User: A cysteine in a loop just ahead of a helix stands out on my target, an HMA domain-containing protein from Pasteurellaceae. My binder is an antibody Fv.

The target sequence: MKKLIQFPVYVTLFCVMLLNPLHATENNEKHVVIQIKEMTCQLCAYLVNKALRDVKGVISTKASIKEHQVQVIAESDVDNETLKAAIYKLNYTPEIVSTEN

The starting Fv: VH: EVQLQQSGPELEKPGASVKISCMASGYTSTLALMNWVKQSNGKSLEWIGNILTSNGYTRYNQKFKDKATLTVDKSSSTAYMQLKSLTSEDSAVYYCAREEQDEEELDSDVYWGQGTSVTVSS VL: DIVMTQSPATLSVTPGDRVSLSCRASQSILFLLHWYQQKSHESPRLLIKYTSESGIPSRFSGSGSGSDFTLSINSVEPEDVGVYYCQNIYLQPVTFGSGTKLEIK

Advisor: Structures and outcomes alike are computed, not measured: each binding change reflects how a model rates that variant's interface. Numbering runs sequentially along each chain. H: and L: mark the binder's heavy and light chains, and target residues, such as that cysteine, Cys41, have no prefix. Each trial is compared with the parent sequence, the best design so far.

User: Is this binder improved by L:Y50F?

Advisor: It appears not; predicted binding hardly changes. This removes a hydroxyl from CDR-L2, but neither version docks convincingly, so there are no contacts to compare. The starting Fv remains the parent sequence.

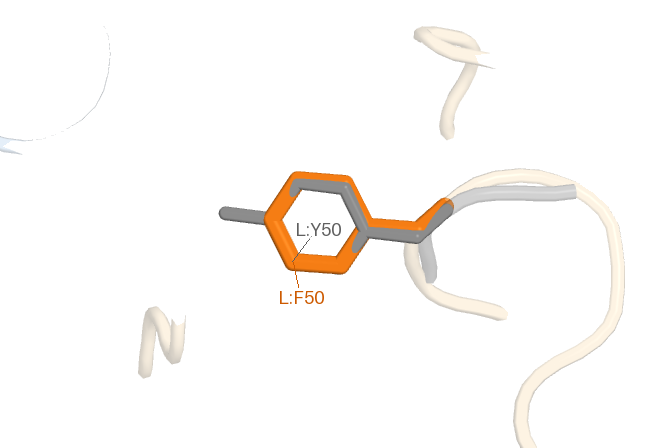
L:Y50F has no target residue close enough to draw; close-ups show old side chains in gray, new ones in orange and target residues in blue. Each close-up shows one of several predicted models, with close polar atoms joined by dashes; the text goes by what most predictions agree on, which may be fewer bonds.

User: Is the interaction with the target likely to be reinforced by H:N55S/H:Q101Y/H:E104L/L:L32V?

Advisor: No, it is likely undermined. CDR-H3 trades polar side chains for more hydrophobic ones, while CDR-H2 and CDR-L1 take smaller ones. With no reliable pose, the cause is unclear. None is kept.

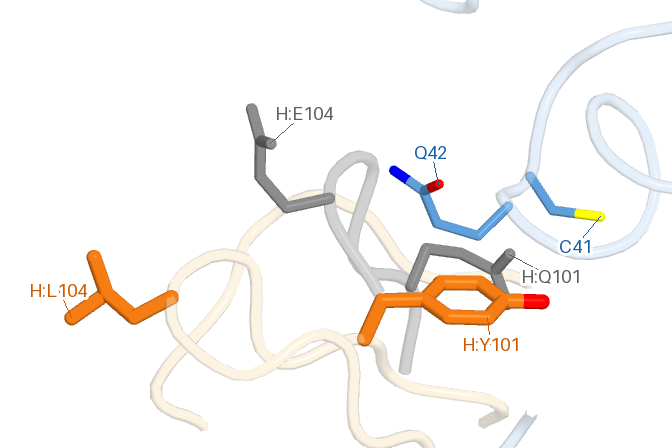
H:Q101Y/H:E104L is shown with Cys41 and Gln42, the old binder overlaid on the new pose.

User: Can you tell me whether H:L31T/H:Y57G/H:R59D/L:F31Y improves or worsens binding?

Advisor: It is predicted to worsen it. CDR-H2 loses a ring and reverses a charge, while CDR-H1 and CDR-L1 become more polar. Placement is still too uncertain to say why this hurts, and the set is dropped.

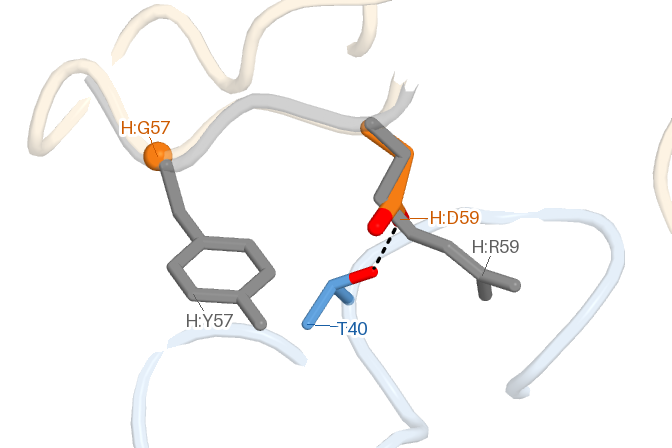
H:Y57G/H:R59D is shown with Thr40, the old binder overlaid on the new pose.

User: Can H:L33I/L:Y90R be regarded as beneficial for engaging the target?

Advisor: No, it is modelled as detrimental. It moves a side-chain branch in CDR-H1 and replaces a CDR-L3 ring with a positive charge. No dependable contacts explain the decline, and the parent sequence stands.

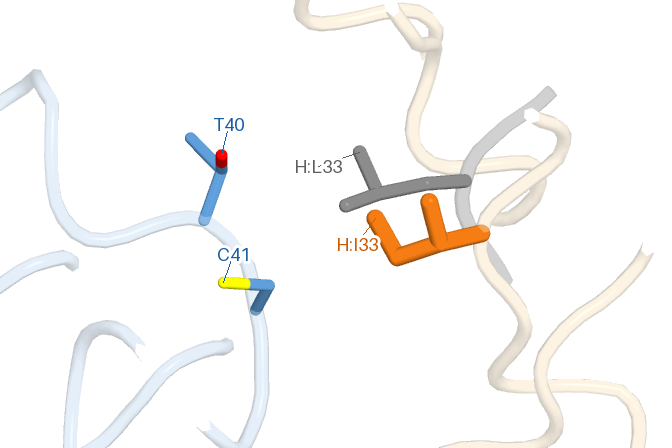
H:L33I is shown with Thr40 and Cys41.

User: Is the binder improved by H:Y57W?

Advisor: It appears not; the prediction is about the same. A larger ring in CDR-H2 leaves the docking unresolved, so the tyrosine stays.

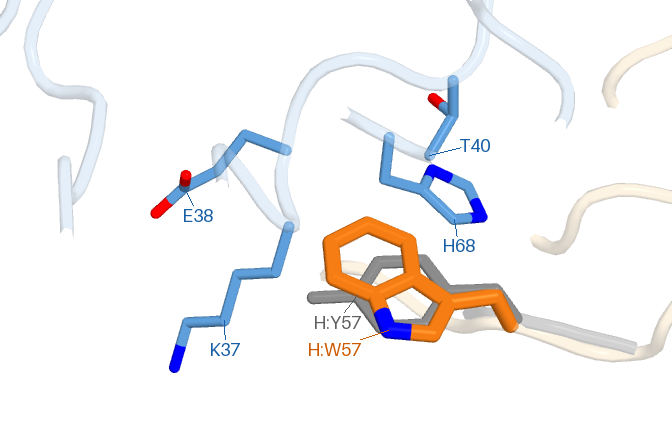
H:Y57W is shown with Lys37, Glu38, Thr40 and His68.

User: Is the interaction likely to be reinforced by L:F31M?

Advisor: No, it is likely left as is. A flexible hydrophobic chain replaces a CDR-L1 ring, and neither yields a trustworthy pose. The phenylalanine stays.

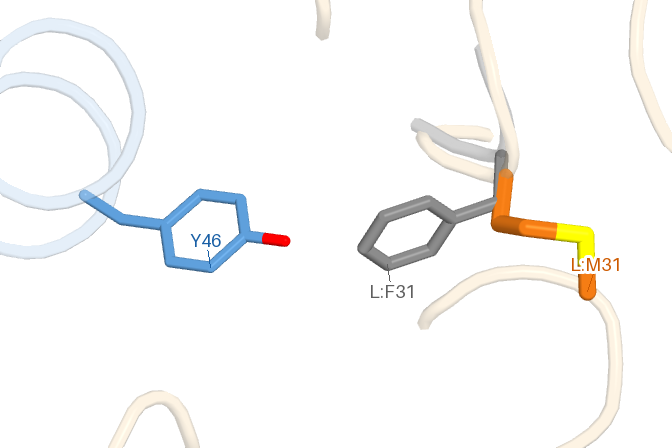
L:F31M is shown with Tyr46.

User: Does H:N55D/H:E105N improve or worsen binding?

Advisor: It greatly improves predicted binding. A defined pose emerges, in which H:Asp55 in CDR-H2 hydrogen-bonds to His68 on a target strand, and H:Asn105 in CDR-H3 grazes Gln42. A carboxylate is a good acceptor for histidine, which may help settle the pose, though neither substitution is tested alone. Both enter the parent sequence.

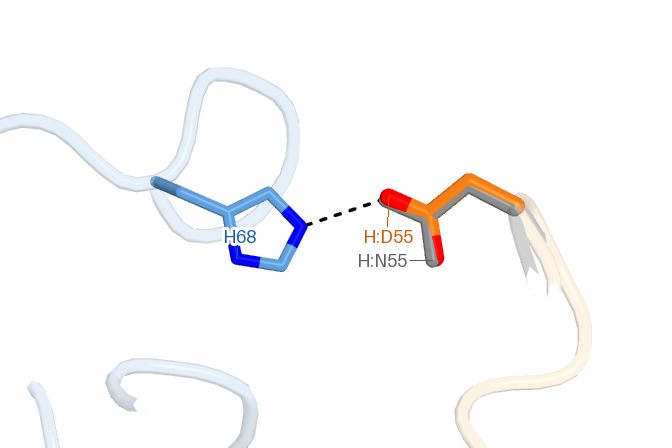
H:N55D is shown with His68, the old binder overlaid on the new pose.

User: Can H:L106T/L:Y90F be regarded as beneficial?

Advisor: No, it is predicted to be inconsequential. H:Leu106 in CDR-H3 lies against Gln42, Leu43 and Tyr46 on the target helix, whereas threonine only brushes Gln42. The thinner contact has no evident cost. Either ring at L:90 rests on Leu47, suggesting the hydroxyl matters little. Neither substitution is kept.

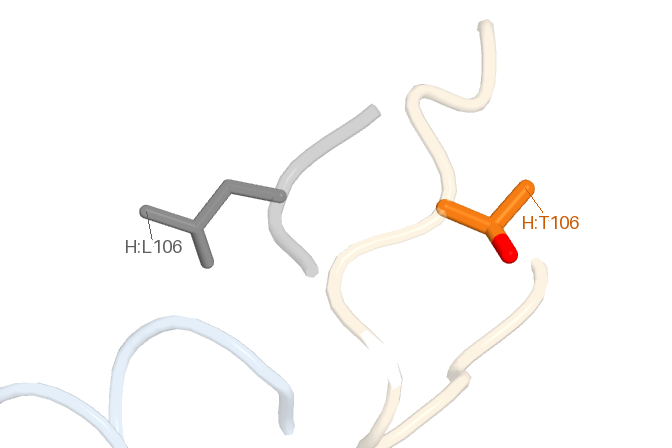
H:L106T is shown with the old binder overlaid on the new pose and no target residue close enough to draw.

User: Is the binder improved by H:Y57R/L:E53Q?

Advisor: It appears not; predicted binding worsens, and the pose becomes unreliable. H:Tyr57 spreads across Lys37, Glu38, Thr40 and His68, while L:Glu53 in CDR-L2 has no lasting contact. Losing that ring and putting a positive charge near Lys37 is a plausible cause, though not an isolated one. The parent sequence stands.

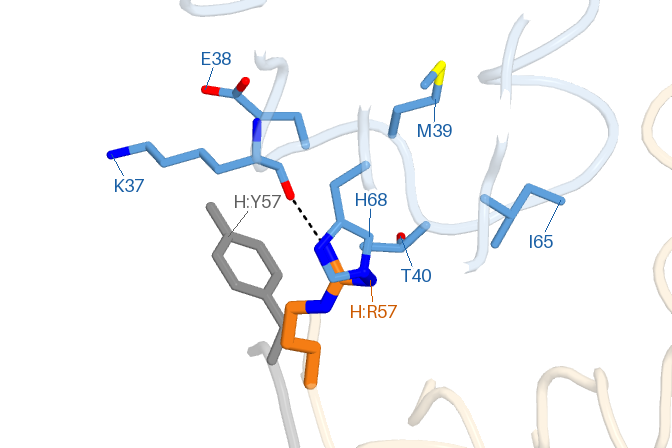
H:Y57R is shown with target residues including Lys37, Glu38, Thr40 and His68.

User: Is the interaction likely to be reinforced by H:E99Y/H:N105E/L:I29D/L:Y50F?

Advisor: Yes, it is likely reinforced. The restored H:Glu105 hydrogen-bonds to Gln42 through its own backbone, replacing asparagine's glancing touch. H:99 in CDR-H3 and L:29 in CDR-L1 make no steady contact before or after, and L:50 loses its faint contact with Gln42.

The pose shifts: H:Gln101 gains a hydrogen bond to the Thr40 backbone and H:Glu103 one to Ser64, while H:Leu31 leaves Ile65 and L:Phe31 leaves Tyr46. Better seating of CDR-H3 may explain the gain, but no single substitution can be credited. All four carry forward.

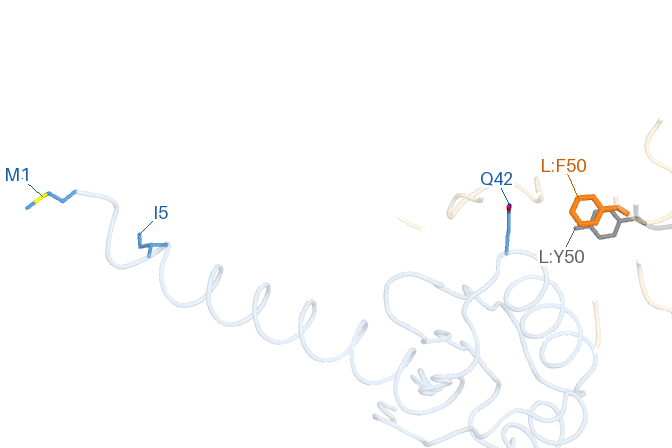
L:Y50F is shown with Met1, Ile5 and Gln42.

User: Does H:L31W improve or worsen binding?

Advisor: It sharply worsens predicted binding. H:Leu31 in CDR-H1 rests on Lys66, and tryptophan reaches Ile65 as well. However, H:Glu103 loses its packing and backbone hydrogen bond with Ile65, and H:Arg59 loses its bond to the Glu38 backbone. The bulky ring probably crowds out more useful contacts. Leucine stays.

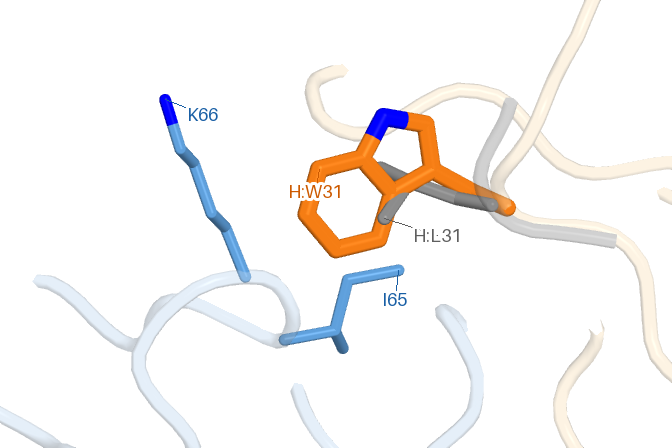
H:L31W is shown with Ile65 and Lys66.

User: Can H:Q101D be regarded as beneficial?

Advisor: No, it is predicted to be severely detrimental. H:Gln101 hydrogen-bonds to the backbone of Thr40 and Gln42 and nestles against Cys41. With aspartate, no credible pose remains. Being shorter, charged and unable to donate side-chain hydrogen bonds, it probably cannot fit this loop as the amide does. Glutamine stays.

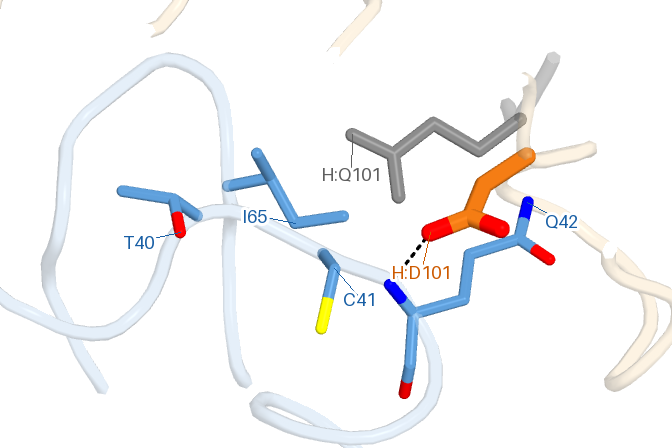
H:Q101D is shown with Thr40, Cys41, Gln42 and Ile65.

User: Is the binder improved by H:R59D/H:L106H?

Advisor: It appears not; modelled binding worsens. H:Arg59 in CDR-H2 lies against Glu38 and bonds to its backbone, whereas aspartate loses touch, perhaps repelled by that acid. Histidine at H:106 meets Tyr46 instead of leucine's Gln42 and Leu43. H:Ser108 gains a hydrogen bond to Gln42, but the bonds from H:Gln101 to Thr40 and H:Glu103 to Ser64 disappear. Either substitution could be responsible, and both are dropped.

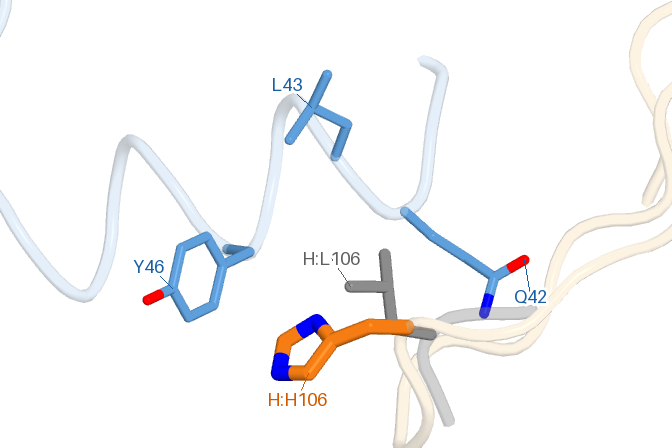
H:L106H is shown with Gln42, Leu43 and Tyr46.

User: Is the interaction likely to be reinforced by L:L32A?

Advisor: Yes, it is likely reinforced. Alanine gives up the contact L:Leu32 makes with Leu43, but neighboring L:Phe31 now settles against Leu43, Tyr46 and Leu47. Trimming CDR-L1 seems to let the ring reach this hydrophobic helix face. Valine here appears only in a group of substitutions without a clear pose, so it says little. Alanine joins the parent sequence.

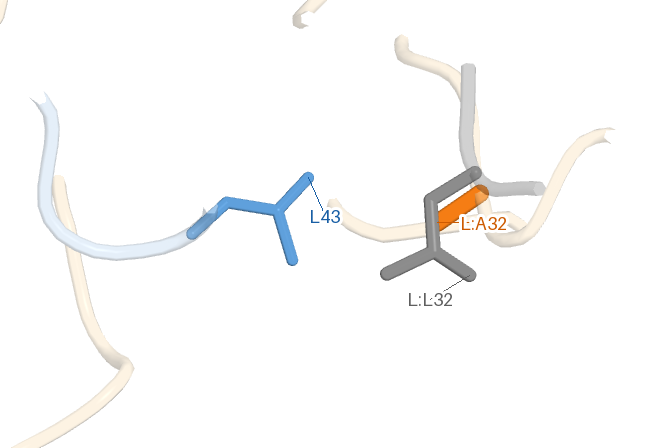
L:L32A is shown with Leu43.

User: Does H:Y57W/H:L106V/H:D107Y/L:F50I improve or worsen binding?

Advisor: It is predicted to worsen it. H:Trp57 bonds to the Lys37 backbone and still meets Lys37 and His68, but loses tyrosine's contacts with Glu38 and Thr40. H:Val106 keeps Tyr46 and trades packing on Gln42 and Leu43 for a backbone-to-backbone bond with Leu43. H:Tyr107 leans on Leu43, giving up aspartate's backbone bond to Gln42, while L:Ile50 loses phenylalanine's contact with Leu43.

H:Arg59 gains a salt bridge to Glu38 but presses against the like-charged Lys37. H:Leu33 leaves Cys41, and H:Glu103 loosens from Ser64 and Ile65. The losses apparently outweigh the gains, and the set is dropped.

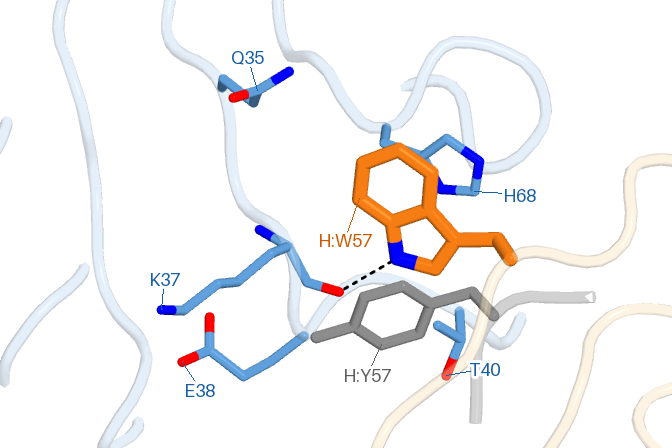
H:Y57W is shown with Gln35, Lys37, Glu38, Thr40 and His68.

User: Which design comes out best, and what does this target want?

Advisor: The best carries H:N55D/H:E99Y/L:I29D/L:L32A/L:Y50F. Its predicted binding is far better than the start's, with moderate confidence in the interface.

Its sequence: VH: EVQLQQSGPELEKPGASVKISCMASGYTSTLALMNWVKQSNGKSLEWIGNILTSDGYTRYNQKFKDKATLTVDKSSSTAYMQLKSLTSEDSAVYYCARYEQDEEELDSDVYWGQGTSVTVSS VL: DIVMTQSPATLSVTPGDRVSLSCRASQSDLFALHWYQQKSHESPRLLIKFTSESGIPSRFSGSGSGSDFTLSINSVEPEDVGVYYCQNIYLQPVTFGSGTKLEIK

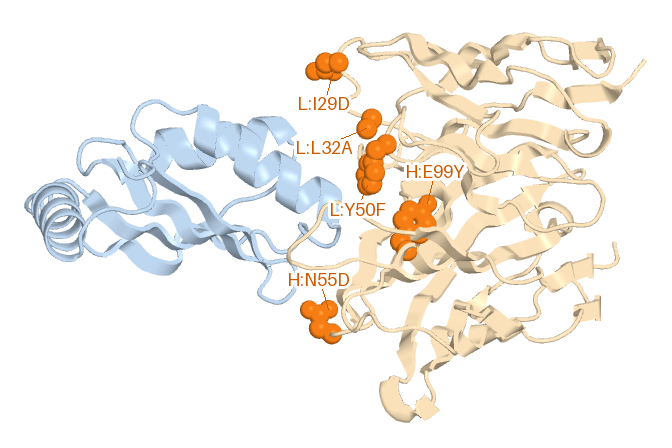
The whole final complex shows the target in pale blue, the binder in pale orange and side chains that differ from the start as orange spheres.

The predictions favor glutamine at H:101 against the Thr40 to Gln42 stretch, with H:Leu33 alongside Cys41. Elsewhere in CDR-H3, H:Glu103 holds Ser64, Ile65 and Lys66, while the backbones of H:102, H:105 and H:107 bond to Gln42. In CDR-H2, they favor aspartate at H:55 facing His68, tyrosine at H:57 and arginine at H:59 beside Glu38, though that evidence comes mostly from combined substitutions.

The helix face of Leu43, Tyr46 and Leu47 suits hydrophobic partners: L:Phe31, L:Phe50, L:Ile89, a ring at L:90 and the more replaceable H:Leu106, with a small residue at L:32 to leave room. The clearest things to avoid are aspartate at H:101 and a bulky ring at H:31, along with extra contacts that come at the expense of CDR-H3's hydrogen bonds.